# A nanobody against PqqD

The target is coenzyme PQQ synthesis protein D (PqqD) from Paenibacillus: MASYIHKEKFEVLELDGESVILNADAFMVTTLNEVGSFCWSLLHEPCTIRQMIQTVQTHYAVEDESIEQDIEQFVTHLMDCGLIRHAS

The starting binder is a nanobody: QVQLQESGGGLVQAGGSLRLSCAASGRTSGIVLAGWFRQAPGKEREFVAAIIWIFGRTYDADSVKGRFAISRDNAKNTVYLQMNSLKPEDTAVYYCAAKVVFREGDGVSYPLYWGQGTQVTVSS

Folding the sequences together gives this model.
Amino acid sequence: MASYIHKEKFEVLELDGESVILNADAFMVTTLNEVGSFCWSLLHEPCTIRQMIQTVQTHYAVEDESIEQDIEQFVTHLMDCGLIRHAS
Amino acid sequence: QVQLQESGGGLVQAGGSLRLSCAASGRTSGIVLAGWFRQAPGKEREFVAAIIWIFGRTYDADSVKGRFAISRDNAKNTVYLQMNSLKPEDTAVYYCAAKVVFREGDGVSYPLYWGQGTQVTVSS
Repeated sequence: MASYIHKEKFEVLELDGESVILNADAFMVTTLNEVGSFCWSLLHEPCTIRQMIQTVQTHYAVEDESIEQDIEQFVTHLMDCGLIRHAS
Repeated sequence: QVQLQESGGGLVQAGGSLRLSCAASGRTSGIVLAGWFRQAPGKEREFVAAIIWIFGRTYDADSVKGRFAISRDNAKNTVYLQMNSLKPEDTAVYYCAAKVVFREGDGVSYPLYWGQGTQVTVSS
């Protein structure tokens, strides 16, 4: 199973309860809501999509299976933005 | 709602120096990123340097590292590009850019604003 990690150390601002990731080399700004910010924090270390799903479900005490698709889309989005990479 | 005005361009000999300025006006309190880009004739606009406004951390393109330095003056809402050891290949129109927070309802975005550009010509 593929694992993911932050591509590099990005600066992060907190604005109005949202995390704002600054990719200055690409002159890009990416905002994350509360759940996205939590998932982002997991990616400081190699993390698979399954591990992320389990961690989110445990942290938020959710049983809803729709979270799996949301997390897969989130990871795809971060890859497309150049914010994460495959860990190995 | 943010206007960017570049100045300081001109003709300079190789090995010389120039300092570009970019004055921001309008709703400037929300600037999060500011930077410089350049475009030589027949080429795509390329990144030169950026600064994270609140932290002051700077980023330079490899082609200008060690020669160019971006900075800002919060009181004047102005971004600078100090260009040293200029080469003919630095010849381009230099554009100031900024990403500025914009709030509408409960949505937040970071629109990109550009200046009109200032010509830098480096002769050999």

The site runs across target strands carrying L13, L15, V20, L22, F27, M28, V29 and T31. Acidic side chains accompany this largely hydrophobic surface: E11 and D16 in loops, E18 in a strand, and D25 beside A24 in a helical stretch.

Nothing here comes from an assay; all structures and binding effects are a model's predictions. Residues are numbered sequentially along each chain, without an antibody numbering scheme. Every mutation is in the binder, and each variant is made from the baseline, the best design so far.

## CDR2 and the hydrophobic patch

Q: What would you expect I52T and F55S to do to binding, if anything?

A: Strengthen it, the model predicts. In CDR2, I52 lies against target E11 and L22, and F55 against target L13. T52 keeps its partners, and both new hydroxyls hydrogen-bond to target E11, while binder V32 takes up L13. Hydroxyls plausibly suit this carboxylate, although binder R57 loses its salt bridge to it and K99 loses a hydrogen bond to the backbone of target F27. Both mutations enter the baseline.

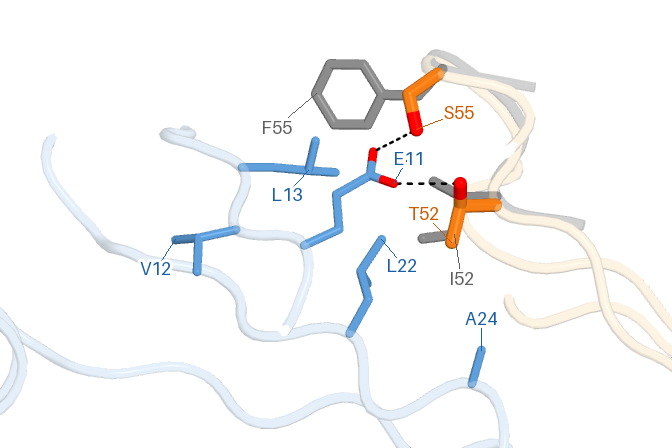
I52T and F55S beside target E11, L13 and L22, with old side chains gray, new ones orange and target residues blue. Each close-up shows one of several predicted models, with close polar atoms joined by dashes; the discussion ignores those that don't recur across predictions.

Q: Would you keep or drop a variant with L33K, Y59K and K99I?

A: Drop it; predicted binding suffers badly. In the baseline, L33 in CDR1 nestles among target L22, A24, F27 and V29, Y59 covers target A24 and D25, and K99 in CDR3 meets target F27 and V29. The variant cannot be placed reliably. Burying a lysine's charge at 33 is one plausible cause.

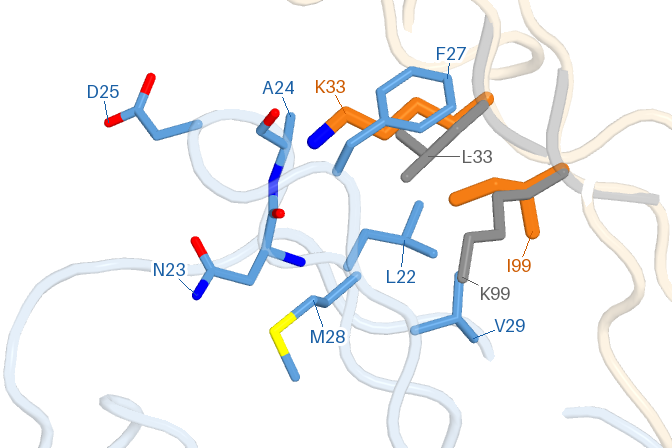
L33K and K99I laid onto the baseline pose, near target L22, F27 and V29.

Q: Do T52I and K99H undermine what the baseline does well?

A: No, the variant keeps pace in the prediction. I52 still touches target E11 and L22 but cannot hydrogen-bond. H99 preserves the lysine's contacts and adds a hydrogen bond to the backbone of target F27. Gain and loss may cancel, and the baseline stays.

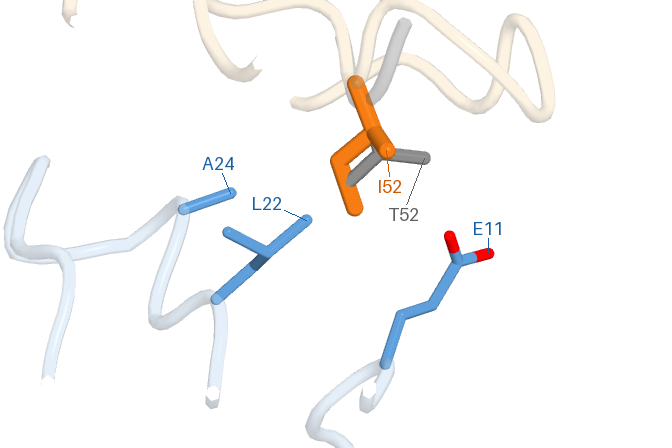
T52I beside target E11, L22 and A24.

Q: Assess whether G35L, S55G and L112I damage binding.

A: They do, severely, according to the model, which finds no dependable pose. G35 in CDR1 only grazes target F27, L112 in CDR3 rests on that ring, and S55 bonds to target E11. Glycine removes that hydroxyl, and leucine at 35 may crowd the ring, but the effects cannot be separated.

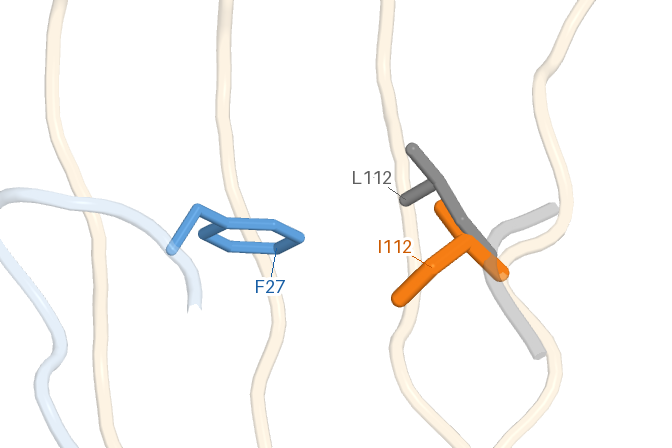
L112I laid onto the baseline pose, next to target F27.

## Binder position 57 and the flanks of the site

Q: What should T52I, R57T and Y110D do to the strength of binding?

A: Probably nothing, by the prediction. The hydrogen bond to target E11 passes from position 52 to T57, where arginine made only glancing contact. In CDR3, Y110 spans target V20, V29 and T31, whereas D110 reaches only V29. Binder V101 picks up target V20 and R103 pairs with target E18, perhaps compensating. The baseline is unchanged.

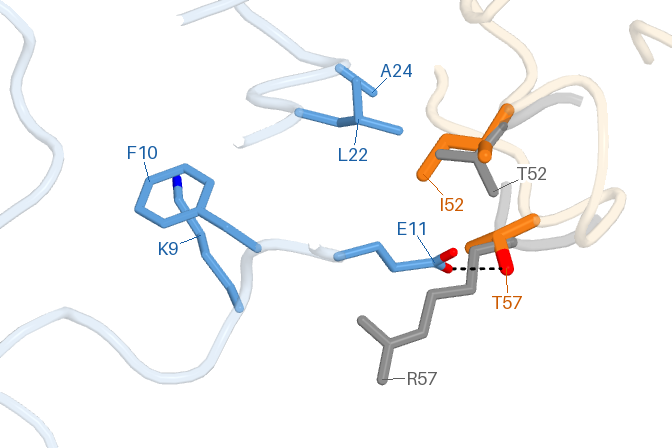
T52I and R57T near target K9, F10, E11 and L22.

Q: Is a variant with S55L, R57T and Y110S worth keeping?

A: Either way; predicted binding hardly shifts, so the baseline stays. L55 leans on target E11 where serine hydrogen-bonded, and T57, like the arginine, scarcely reaches it. S110 retains only target V29, but binder V101 and V108 cover target V20 and T31. Neighbours seem able to stand in for the tyrosine.

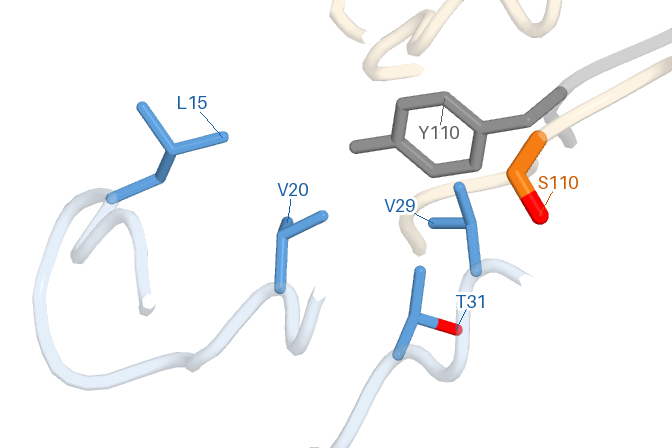
Y110S beside target V20, V29 and T31.

Q: Do G35H, R57F and Y59I undercut the baseline?

A: Yes, the computed loss is large, and no trustworthy pose emerges. R57 has little contact to lose. Suspicion falls more on filling the glycine's space beside target F27, or on removing the tyrosine from target A24 and D25.

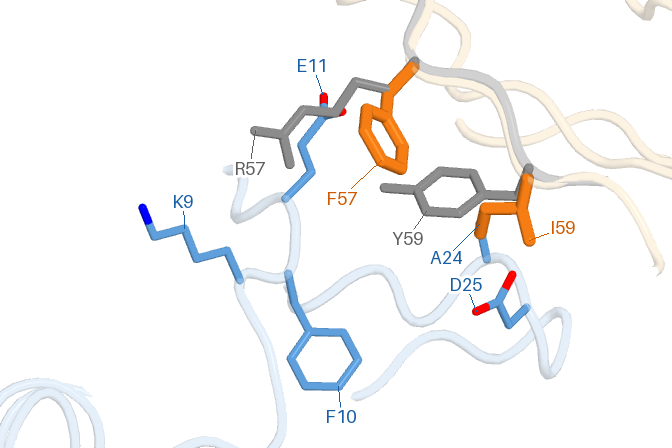
Y59I and R57F laid onto the baseline pose, near target E11, A24 and D25.

Q: Judge whether G35F, R57N and Y59T harm binding.

A: They do; predicted binding falls sharply. The nanobody docks differently: F35 meets target V20 instead of skimming F27, N57 hydrogen-bonds to target D16, and T59 sits on target L13 and L15 instead of A24 and D25. These contacts belong to another pose, so they are no simple additions to the old interface.

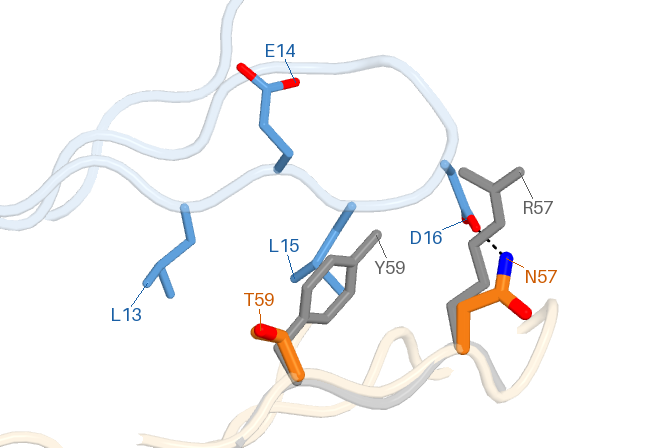
Y59T and R57N with the old binder laid onto the new pose, near target L13, L15 and D16.

## CDR2 and CDR3 across the site

Q: What effect would you expect from T52S, S55G and L112P?

A: Weaker binding, the model says. S52 keeps the hydrogen bond to target E11 but, lacking threonine's methyl, lets go of target L22. G55 gives up its bond to E11, while P112 still touches target F27. Binder Y59 now bonds to E11 but leaves target D25, and other contacts with target A24 and V20 disappear. Thinner packing may explain the decline.

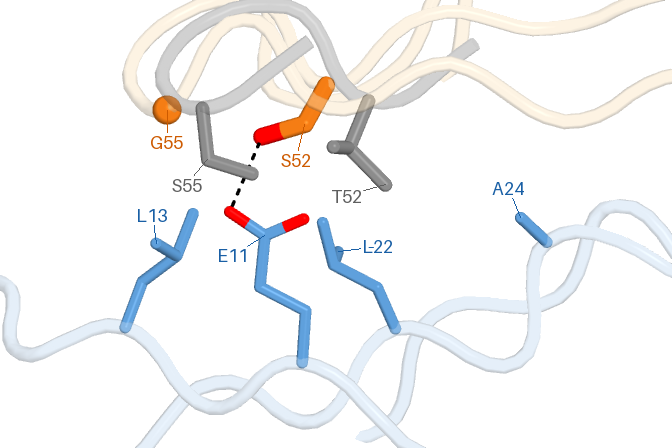
T52S and S55G beside target E11, L13 and L22.

Q: Would you keep or drop I54S, K99Y and Y110D together?

A: Keep them; predicted binding improves, making this the baseline. Y99 retains the lysine's contacts with target F27 and V29, adds target M28, and hydrogen-bonds to the F27 backbone. An aromatic ring plausibly suits this greasy patch better than a charge. D110 stays on target V29 and hydrogen-bonds to T31, leaving V20 to binder V101. S54 largely withdraws from target L13. No mutation can take sole credit.

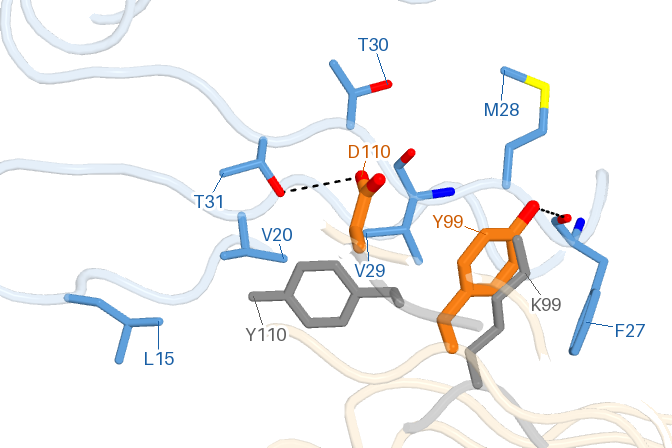
K99Y and Y110D along target F27, M28, V29 and T31.

Q: Do A50Y, R103K and V108I undermine the baseline's hold?

A: Yes, heavily, in the prediction. A50 in CDR2 touches target F27; Y50 also hydrogen-bonds to the backbone of target A24 and A26. In CDR3, K103 keeps the salt bridge to target E18 but leaves L15, and I108 spreads from target T31 onto L15, E18 and V20. Binder V32, L33 and T52 each lose a partner, yet the contacts do not readily explain so large a fall.

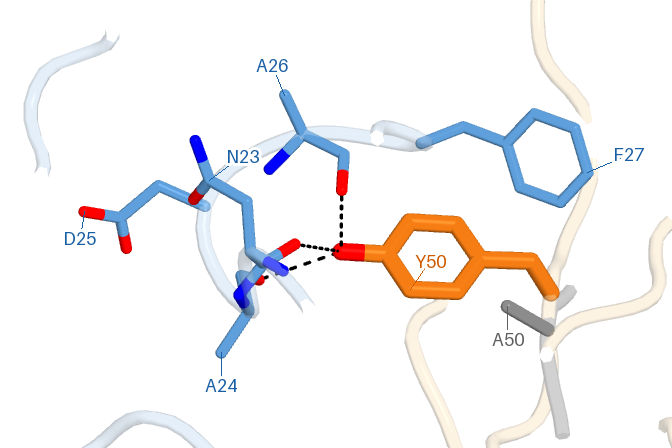
A50Y beside target A24, D25, A26 and F27.

Q: Assess whether A50Y, Y59R and D110S damage binding.

A: They don't; predicted binding improves, and all three join the baseline. This time Y50 lies across target A24, D25 and F27 and hydrogen-bonds to D25. R59 trades the tyrosine's contact with A24 for a salt bridge to the same aspartate, a natural charge match. S110 drops the bond to target T31, but the backbone of binder V108 supplies one. T52 releases target E11. The effect of A50Y appears to depend on its companions.

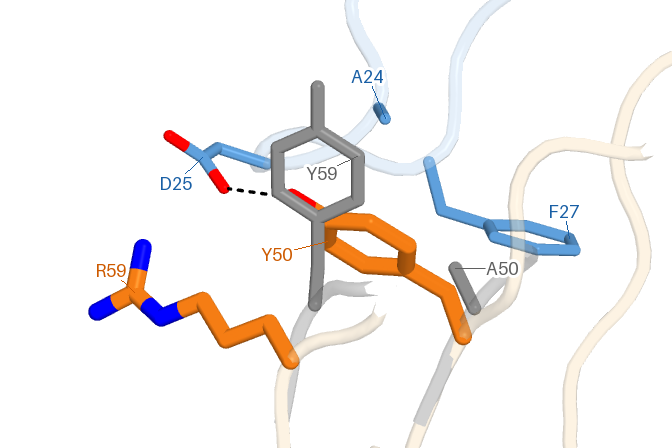
A50Y and Y59R around target A24, D25 and F27.

## CDR1 and the surface around target F27

Q: What would L33Q, R59I and Y99P do to binding?

A: Weaken it greatly, the model predicts, with no credible pose remaining. Glutamine brings a polar group to leucine's place against target A24, F27 and V29. Isoleucine cannot form a salt bridge with target D25, and proline lacks the ring size and hydroxyl of the tyrosine at target F27. Any of these could contribute.

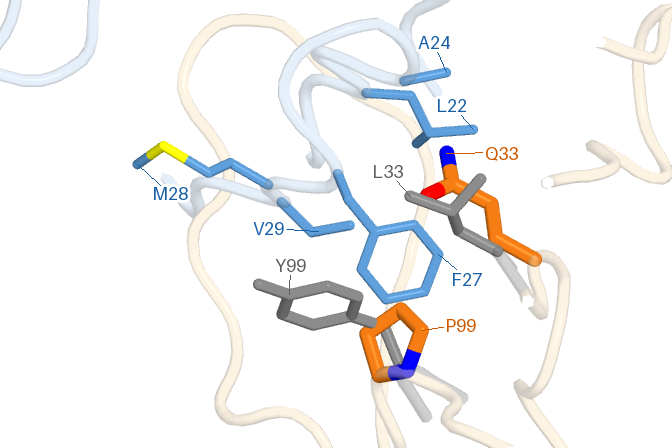
L33Q and Y99P laid onto the baseline pose, near target F27, M28 and V29.

Q: Would you hold on to a variant with L33F, Y50R and R59Y?

A: Drop it; computed binding is far poorer. F33 adds target L22 and N23 to the leucine's contacts, and R50 takes over the salt bridge to target D25, but Y59 finds no lasting partner. Binder T52 loses target L22, and V108 its bond to target T31. The larger residue at 33 may displace its neighbours, and a salt bridge made from 50 does not rescue the combination.

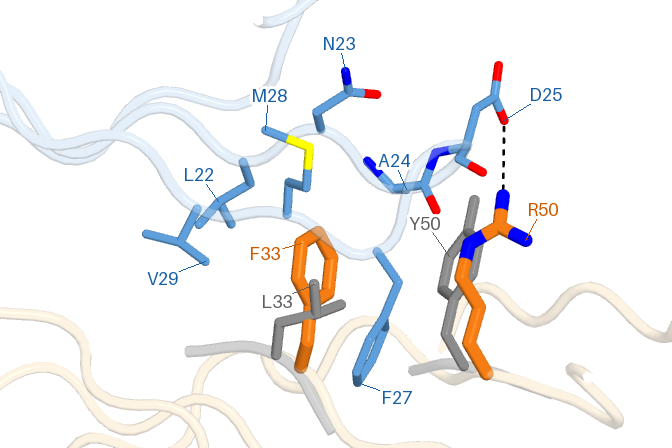
L33F and Y50R among target L22, A24, D25 and F27.

Q: Do A34M and S109H erode what the baseline achieves?

A: Yes, the predicted setback is large. Both original residues are marginal, A34 near target F27 and S109 near target T31. M34 makes no stable contact, while H109 reaches target M28 and C81. The pose shifts and binder R103 loses its salt bridge to target D16, suggesting that added bulk disturbs the fit even here.

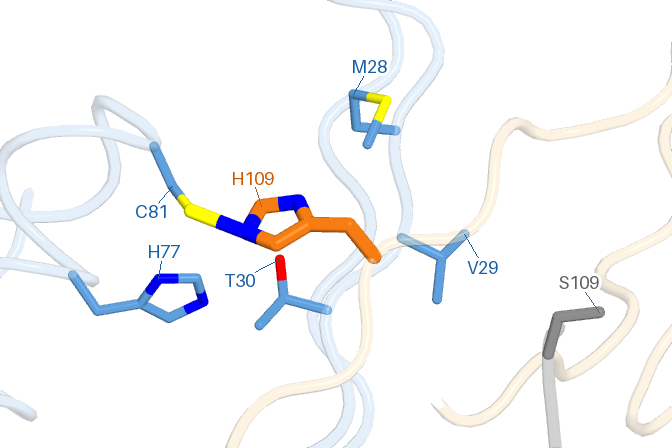
S109H with the old binder laid onto the new pose, near target M28 and C81.

Q: Decide whether G35H and S54F hurt binding.

A: They do, greatly, by the model's account. Where the old residues hardly reach the target, H35 presses on target F27 and F54 on target L13. But the pose moves: binder L33 and Y50 lose F27, and R59 loses its packing against target D25. Every variant enlarging G35 fares much worse, which suggests the ring needs that space, though the mutation never comes alone.

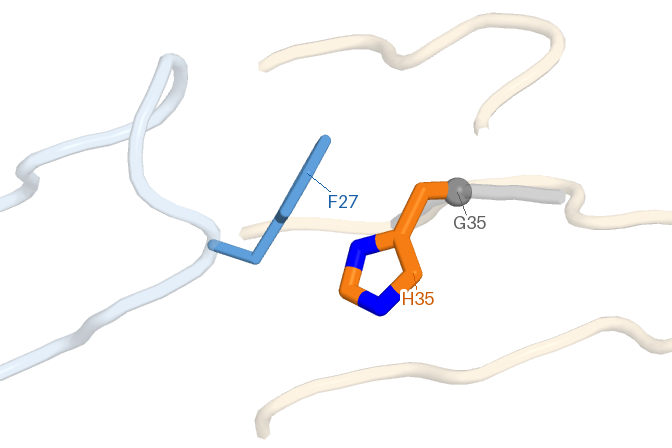
G35H next to target F27.

Q: How would you expect L33Q and Y50T to affect binding?

A: They are predicted to weaken it. Q33 keeps target F27 but loses A24 and V29. The shorter T50 still touches target A24 and F27 but no longer reaches D25. A new hydrogen bond from binder S54 to target E11 apparently cannot offset the reduced coverage.

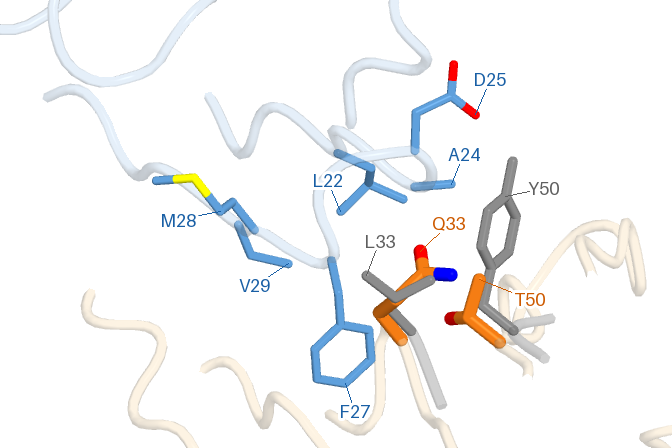
L33Q and Y50T near target A24, D25, F27 and V29.

Q: Keep or drop A34S, Y50F and S110A?

A: Either way; modelled binding is about level, and the baseline stays. S34 remains peripheral to target F27, and A110 still meets target V29. F50 preserves the tyrosine's packing without its hydrogen bond to target D25. The ring may matter more than the hydroxyl, although a new salt bridge from binder R57 to D25 could mask the loss.

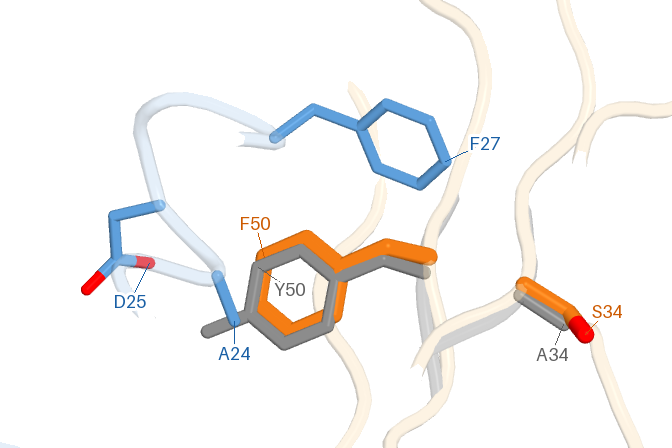
Y50F and A34S near target A24, D25 and F27.

Q: Do L33F, R59D and S110D undermine the baseline?

A: Yes, drastically in the prediction, and the pose becomes uncertain. D59 puts a negative charge where arginine pairs with target D25, so repulsion is likely. F33 may also crowd the leucine's niche by target F27. Aspartate at 110, beside target V29, appears in an earlier baseline and is a weaker suspect.

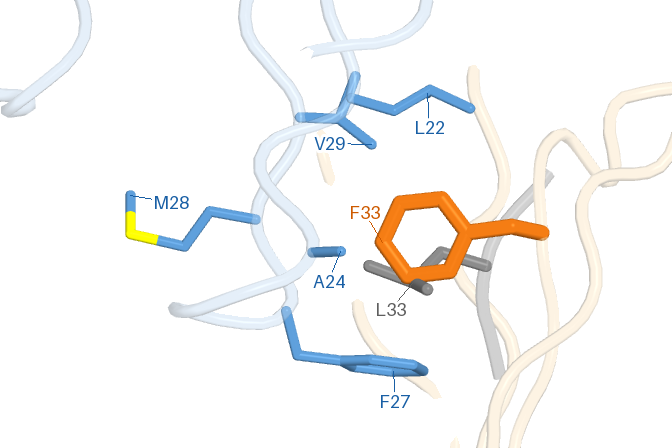
L33F laid onto the baseline pose, near target A24, F27 and V29.

## The whole interface

The best design carries A50Y, I52T, I54S, F55S, Y59R, K99Y and Y110S: QVQLQESGGGLVQAGGSLRLSCAASGRTSGIVLAGWFRQAPGKEREFVAYITWSSGRTRDADSVKGRFAISRDNAKNTVYLQMNSLKPEDTAVYYCAAYVVFREGDGVSSPLYWGQGTQVTVSS

It is predicted to bind far better than the starting nanobody, with a confidently modelled interface.

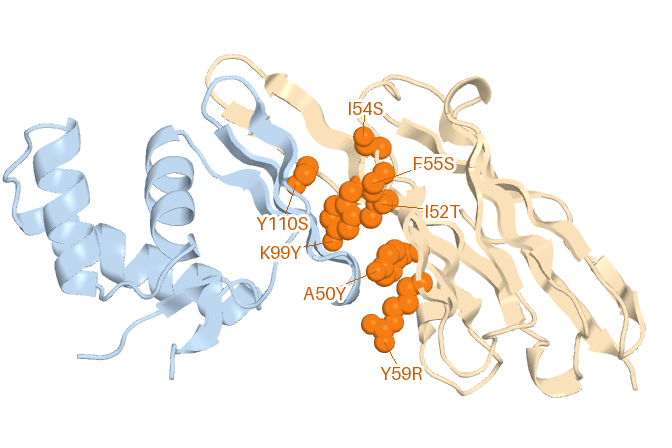
The final complex, with the target pale blue, the binder pale orange and side chains that differ from the start as orange spheres.

The predictions favor a close hydrophobic fit around target F27 and V29. That means leucine at binder 33, an aromatic ring at 50, and tyrosine at 99, which also bonds to the target backbone, supported by F37 and A97. Around this core they favor arginine at 59 for target D25, serine at 55 near target E11, threonine or isoleucine at 52 on target L22, and R103 by the acidic D16 and E18. Position 110 can be small, with binder V101 and V108 covering target V20 and T31.

They disfavor variants with polar or larger residues at 33, bulk at 34, 35 or 109, or an acid facing target D25. Since these mutations come in groups, each preference is an inference. Extra contacts do not look worthwhile when they pull the binder out of its fit around target F27.